# A helical minibinder against a PNKP phosphatase domain

The surface covered by this binder was a largely hydrophobic patch where a helix lay beside neighbouring strands and loops, with charged side chains around its rim. It belonged to a polynucleotide kinase PNKP phosphatase domain-containing protein from Bdellovibrionota. All structures here were modelled, so every effect on binding is a prediction rather than a measurement.

Target sequence: MNSAKDQCIIVDLDGTLANCDHRVHYVQSNPKDWDSFNSEMGKDQLNAWCAQLIEAMHSRGIQIILLTGRDDNHEKSTIEWLNSHQIEYHQLFMRKANDEREDHIIKREIFLEKIAPQFKTLFVVEDRLSVVKMWREMNITCLQCDWGDF

Starting binder sequence: GEKAREFAEMERRTFRNFRRVLRQLRAYIRDSDDGDDDKEPLEEAVDELEEAFDRKQEKAQRRLEQ

Predicted starting complex, target first:
């Protein structure tokens, strides 16, 4: 199990690969305005450091898995954004549109059902504390890049 | 102006976030050094990534000093 093709990294989108600063205010209020937050995702700038990390791992044959709390109503726009920034990834996993559970619950479920059976995960890159805690509780190395508190 | 200041702040946050991620990754590599792992290729990739990003940060710093 030491082949690079049997290994992956897992990278979050919002707040990690995608700079969502311009829209985060929609979900810092109460009640949270997820509709507005999601409607502006196509305007995100790329976090260049994260794209460079992805490129470095991809060039070494490591599988690039994108795992996002964005629901799959936004799959087309997410893929278009990724393509416009020339992001080389192998698989993209998204929350189901009608699944309103917390991000860490959804991501844990997808990981255990879809990712862990295929790959040894080298590390994960995340910004939200609740999700970072979830990865670390599973004894998976999680690199926290920022404070995503939404 | 206002847009120049916003861009500079975004660059500083980008460099800070990279350094935070890099520090955590290097600690992981250091702490799991038990000899049977494929960590050397990963350490080399991280070294190359850090060097490339250091050049970007130095270039950005020179622009601010002009």
């Amino acid at each position: 199990m030491n082949s690079a093709k049997d290994q992956c990294i897992i990278v979050d989108l919002d707040g990690t690969l995608a700079n969502c600063d311009h829209r985060v205010h929609y979900v810092q209020s109460n009640p949270k305005d997820w509709d507005s937050f999601n409607s502006e995702m196509g305007k995100d700038q790329l976090n260049a450091w994260c794209a460079q990390l992805i490129e470095a791992m991809h060039s070494r044959g490591i599988q690039i898995i994108l795992l996002t709390g964005r629901d799959d109503n936004h799959e087309k726009s997410t893929i278009e954004w990724l393509n416009s920034h020339q992001i080389e990834y192998h698989q993209l996993f998204m929350r189901k549109a009608n699944d309103e559970r917390e991000d860490h619950i959804i991501k844990r479920e997808i990981f255990l059902e879809k990712i862990a059976p295929q790959f040894k995960t080298l590390f994960v890159v995340e910004d939200r504390l609740s999700v970072v805690k979830m990865w670390r509780e599973m004894n998976i190395t999680c690199l926290q890049c920022d404070w995503g508190d939404f | 102006g206002e847009k120049a200041r916003e861009f500079a702040e975004m660059e500083r946050r980008t460099f800070r976030n990279f350094r935070r991620v890099l520090r955590q990754l290097r600690a992981y590599i250091r702490d799991s050094d038990d000899g049977d792992d494929d960590k050397e290729p990963l350490e080399e990739a991280v070294d190359e990534l850090e060097e490339a990003f250091d050049r970007k940060q130095e270039k950005a710093q020179r622009r601010l000093e002009q």

The 66-residue binder laid two helices, joined by a loop, across the patch. Each design was made from, and compared with, the best one so far, called the incumbent. Edits always refer to the binder.

## The two helices across the patch

The first design, F18V, shortened a first-helix side chain that had rested against target Trp49. It probably ranked lower than the start. No reliable binding pose emerged, so the cause was uncertain, although β-branched valine is a poor helix former and may have unsettled this segment.

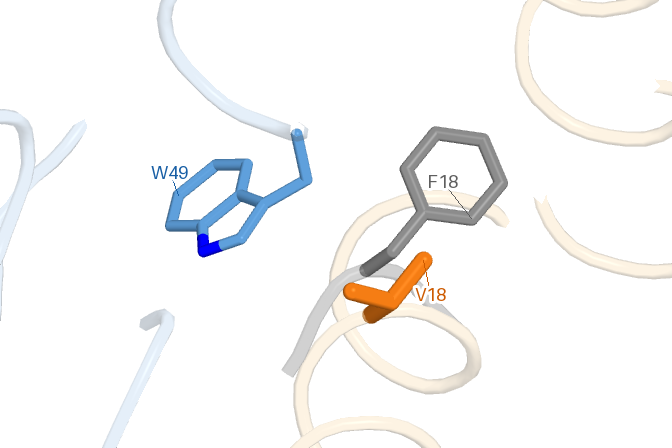
F18V beside target Trp49, with the old side chain in gray, the new one in orange and the target in blue. In every panel, a dashed line is a polar contact in that particular model; only those that persist from model to model count as bonds in the text.

The next design combined R20F, Q24Y and L49W. Binder Arg20 and Gln24 had hydrogen-bonded to the backbone of target Gln144, with Gln24 also bonding to target Arg136, while binder Leu49 lay against target Gln52 and Leu53. Computed binding went down. The binder could not be placed with confidence; the aromatic rings may have been too bulky, but no single edit could be blamed.

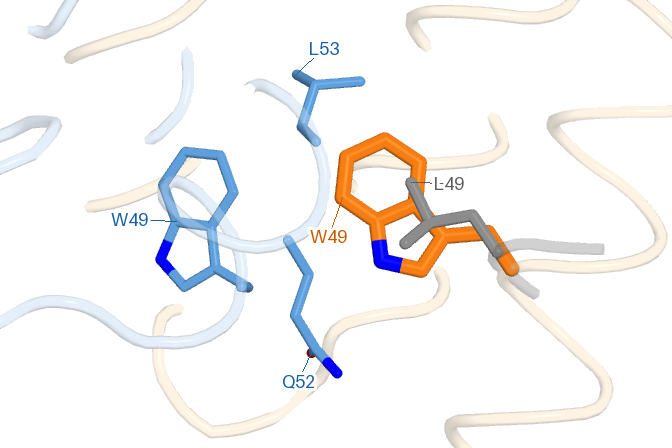
L49W near target Trp49, Gln52 and Leu53, with the variant laid onto the earlier pose.

P41D replaced a second-helix proline that only grazed target Arg60. The design ranked about level with the incumbent and was not kept. Binder Asp41 hydrogen-bonded to that arginine through backbone, with no salt bridge, so the added charge apparently contributed little.

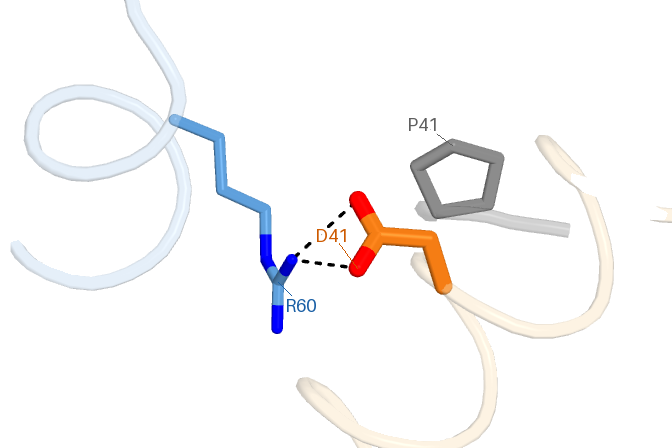
P41D beside target Arg60.

R20F was then made alone, removing the arginine that had bonded to target Gln144 and touched target Cys145. Computed binding stayed about the same, and the start remained the incumbent. Binder Phe20 leaned on target Gln144, and binder Asn17 gained a hydrogen bond to the backbone of target Cys145. This tolerance suggested that the earlier triple edit had suffered from Q24Y, L49W or the combination.

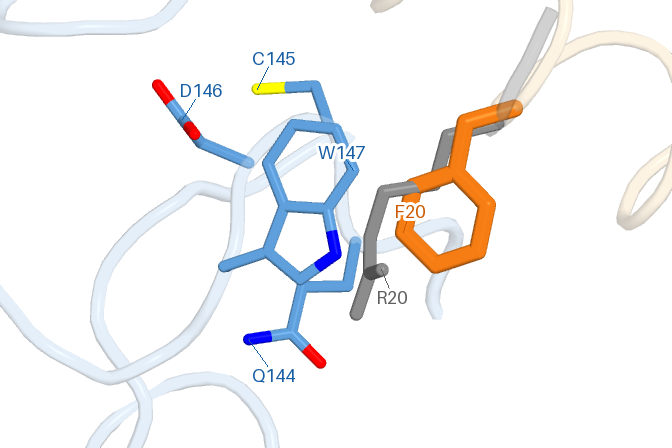
R20F with target Gln144, Cys145, Asp146 and Trp147.

## Around target Trp49 and Leu122

N17I, F18L and D37I came together. Binder Asn17 had touched target Trp49 and Cys145 and hydrogen-bonded to target Asp146. Binder Phe18 lay on the same tryptophan, and Asp37, in the binder's loop, had no lasting partner. The design scored far above the start and became the incumbent.

Binder Ile17 now sat against target Trp49 and Cys145, binder Leu18 kept the tryptophan contact, and binder Ile37 and Tyr28 reached target Leu122. Replacing polar side chains with hydrophobic ones plausibly suited these nonpolar surfaces, though the credit could not be divided among the edits.

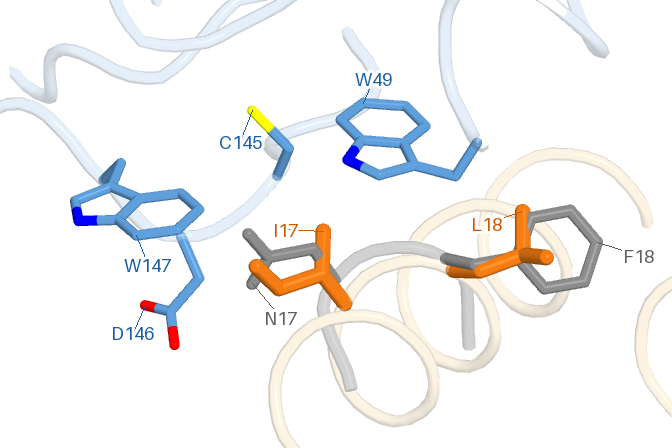
N17I and F18L with target Trp49, Cys145, Asp146 and Trp147.

The next design carried I17K, Y28F and A45E. Binder Ile17 had covered target Trp49 and Cys145, binder Tyr28 had hydrogen-bonded to the backbone of target Leu122, and binder Ala45 had sat against target Arg60. The modelled interface deteriorated sharply. Binder Lys17 touched only target Asp146, binder Phe28 kept its ring contacts without the hydrogen bond, and binder Glu45 met target Ala56. Either new charge, or the missing hydroxyl, could have been costly.

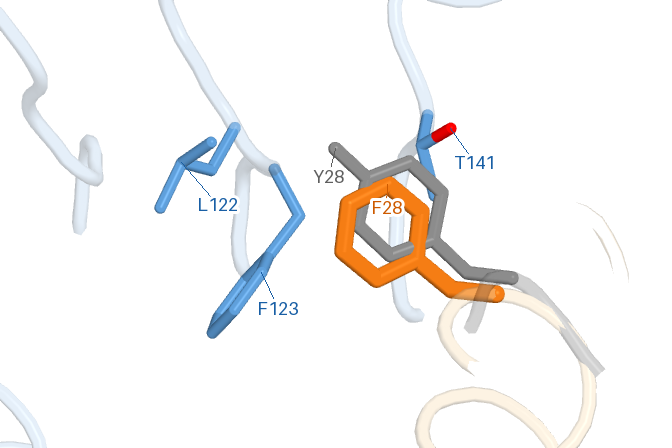
Y28F with target Leu122, Phe123 and Thr141.

L18Q put a polar amide where leucine had rested on target Trp49. The design ranked higher and took over as the incumbent. Binder Gln18 scarcely reached the tryptophan, and some packing was lost elsewhere, while binder Arg13 gained a salt bridge to target Asp146. The contacts did not fully explain the gain, but this position apparently did not need a hydrophobic side chain, and glutamine sits more comfortably in a helix than valine does.

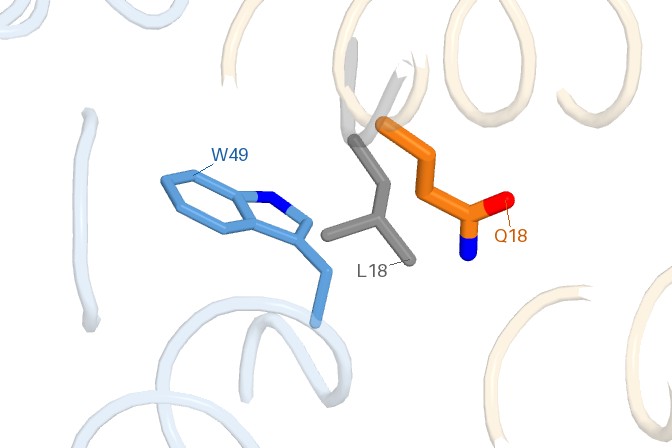
L18Q beside target Trp49.

I17R, Q18L and F53A changed binder residues around target Trp49: Ile17 and Phe53 had pressed against it, and Gln18 had brushed it. Computed binding went down. Binder Arg17 and Leu18 touched the tryptophan, but binder Ala53 lost contact with the target. Arg17 also paired with target Asp146, while binder Arg13 lost its salt bridges to target Asp21 and Asp146. Competition between the arginines, the missing ring and the return to leucine may each have contributed.

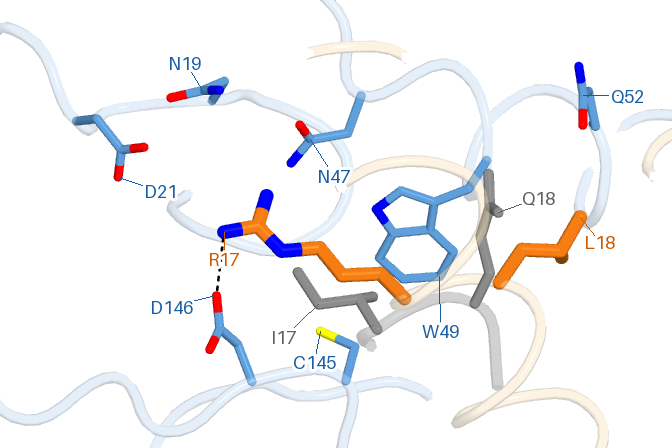
I17R and Q18L with target Asp21, Trp49, Cys145 and Asp146.

## Around target Arg60 and Leu143

G1S, T14S and A45E followed. Binder Gly1 and Thr14 had made no consistent target contact, whereas binder Ala45 lay against target Arg60. The design scored far below the incumbent. Neither serine engaged the target. Binder Glu45 pressed on target Ala56 and Arg60, and that arginine lost its salt bridge to binder Glu48 and its hydrogen bond to binder Pro41. The longer side chain may have disturbed an arrangement that alanine had left room for.

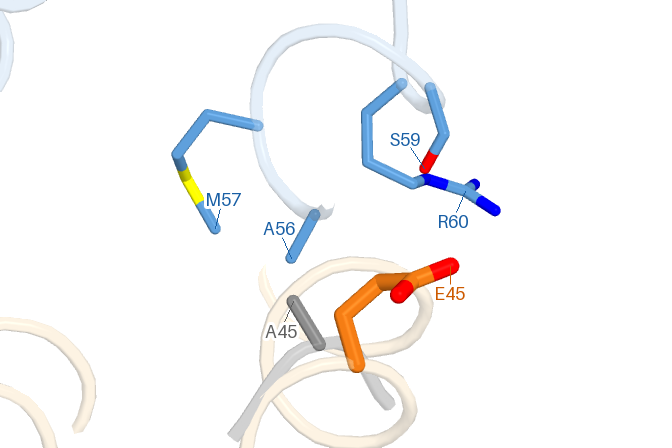
A45E with target Ala56, Met57, Ser59 and Arg60.

Another design joined L25E, D36K and E48F. Binder Leu25 had nestled against target Phe123 and Leu143, while binder Asp36 and Glu48 formed salt bridges with target Lys120 and Arg60, respectively. Computed binding went down steeply. The binder adopted a different pose, with its Glu25 pairing with target Arg136, its Lys36 free, and its Phe48 on target Gln52, Leu53 and Ala56. Putting a charge on the hydrophobic face while removing the rim's salt bridges probably undermined the original pose.

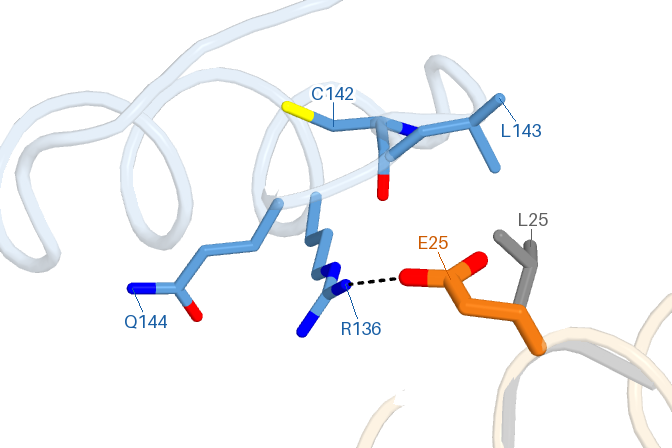
L25E near target Arg136 and Leu143, with the old binder laid onto the new pose.

A45E was next made alone, replacing the alanine beside target Arg60. The design ranked lower. Binder Glu45 gained a hydrogen bond to target Ser59, yet binder Glu48 again lost its salt bridge to target Arg60. An acid next to an arginine can look attractive, but here it seemed to displace an existing partner. The drop was smaller than with G1S and T14S included, a difference the contacts did not clearly explain.

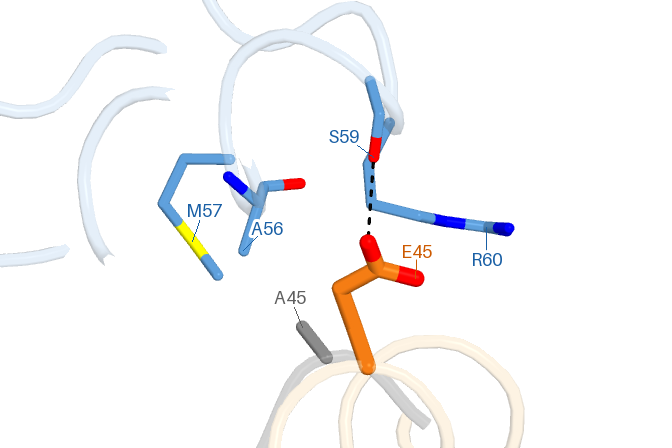
A45E beside target Ala56, Ser59 and Arg60.

## Between target Trp49 and Asp146

I17R, Q18V and V21T altered neighbouring turns of the first helix. Binder Ile17 and Val21 had both covered target Trp49 and Cys145, with binder Gln18 at the tryptophan's edge. The modelled interface deteriorated greatly. No dependable pose was found, leaving lost hydrophobic cover and a less stable helix as possible causes.

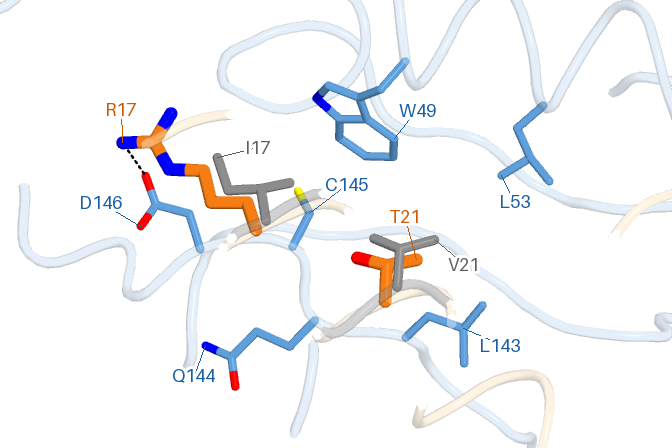
V21T and I17R with target Trp49, Leu143, Cys145 and Asp146.

I17R alone replaced the isoleucine lying on target Trp49, Cys145 and Asp146. This design scored below the incumbent. Binder Arg17 formed a salt bridge with the aspartate but left the tryptophan and cysteine. Every design with lysine or arginine here had fallen behind, suggesting that compact hydrophobic packing was worth more than a charge pair.

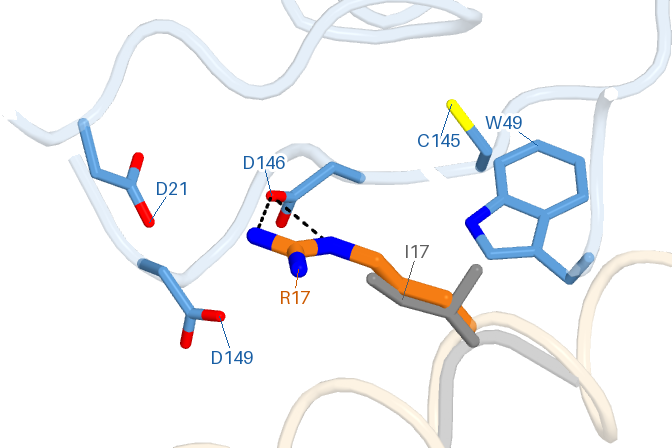
I17R with target Asp21, Trp49, Cys145 and Asp146.

## The binder's loop and its flanking helices

I37H changed a loop residue in light contact with target Lys120 and Leu122. Computed binding went down. Binder His37 only skimmed target Gln7 and Lys120, and binder Asp36 lost its backbone hydrogen bond to that lysine. Isoleucine may have helped position the loop despite its own modest contact.

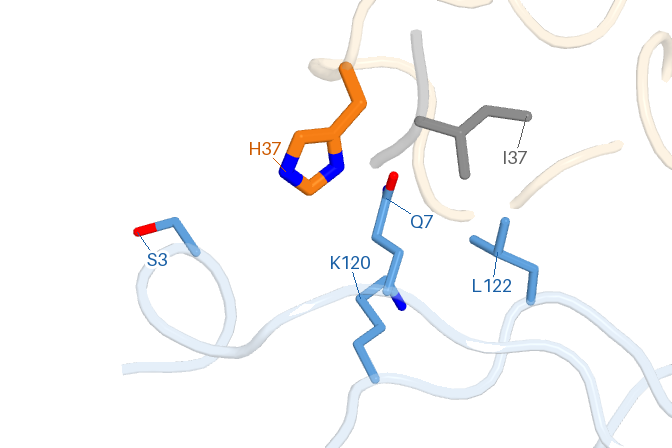
I37H with target Gln7, Lys120 and Leu122.

L25Y, A45D and E48Q were combined. Binder Leu25 had lain on target Phe123 and Leu143, and binder Ala45 and Glu48 had both met target Arg60. The design ranked far lower. Binder Tyr25 kept the leucine's partners and added target Leu53, but binder Asp45 shifted to target Ala56, and binder Gln48 found no steady partner. Losing these arginine contacts was a plausible cause, as was crowding by the tyrosine.

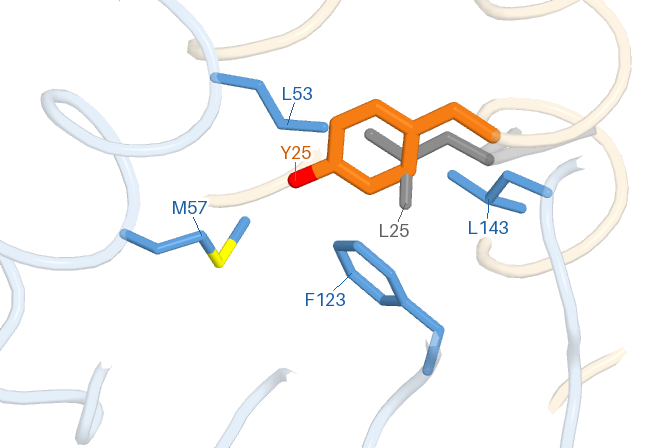
L25Y with target Leu53, Met57, Phe123 and Leu143.

Q24H, E44W and E48D involved both helices. Binder Gln24 had hydrogen-bonded to target Arg136 and Gln144, while binder Glu44 grazed target Arg60 and binder Glu48 paired with it. The design scored about the same as the incumbent, which stayed. Binder His24 touched target Leu143 without the hydrogen bonds, binder Trp44 lay on target Arg60, and binder Asp48 preserved the salt bridge. Gains and losses may have cancelled.

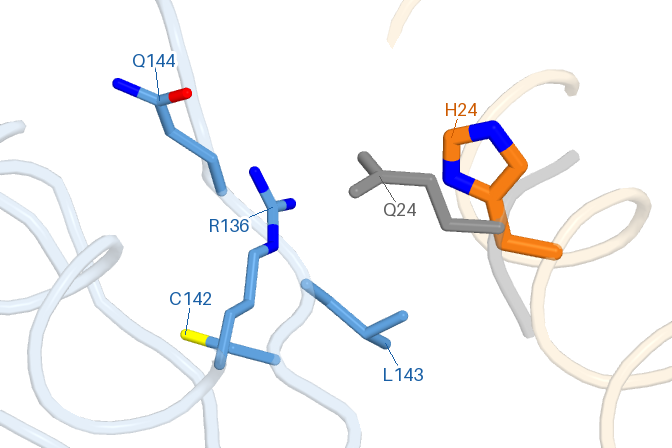
Q24H with target Arg136, Leu143 and Gln144.

## The whole interface

The best design overall carried N17I, F18Q (by way of leucine) and D37I, and ranked far higher than the start, with a confidently predicted interface.

Final binder sequence: GEKAREFAEMERRTFRIQRRVLRQLRAYIRDSDDGDIDKEPLEEAVDELEEAFDRKQEKAQRRLEQ

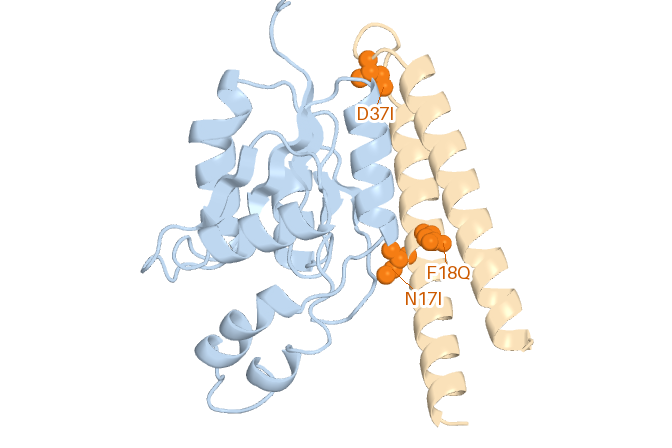
The final complex, with the target in pale blue, the binder in pale orange and side chains that differ from the start as orange spheres.

The predictions favored a hydrophobic centre built from moderately sized side chains: binder Ile17 and Val21 on target Trp49 and Cys145, and binder Leu25 on target Phe123 and Leu143. Binder Tyr28 added ring packing and a hydrogen bond at target Leu122. Binder Leu42, Leu49 and Phe53 covered the target helix from Trp49 to Met57. Several of these positions were edited only in combination, and Leu42 never, so their individual weight remained uncertain.

Around the rim, the favored design matched charges: binder Arg13 with target Asp21 and Asp146, binder Asp36 with target Lys120, and an acid at binder position 48 with target Arg60. Single edits in the binder supported glutamine over leucine at 18, isoleucine over histidine at 37, and small alanine over glutamate at 45, while positions 20 and 41 tolerated the changes tried. The predictions disfavored a positive charge at 17, an acid at 45 and probably valine at 18, along with combinations that put polar or bulkier side chains into the hydrophobic centre.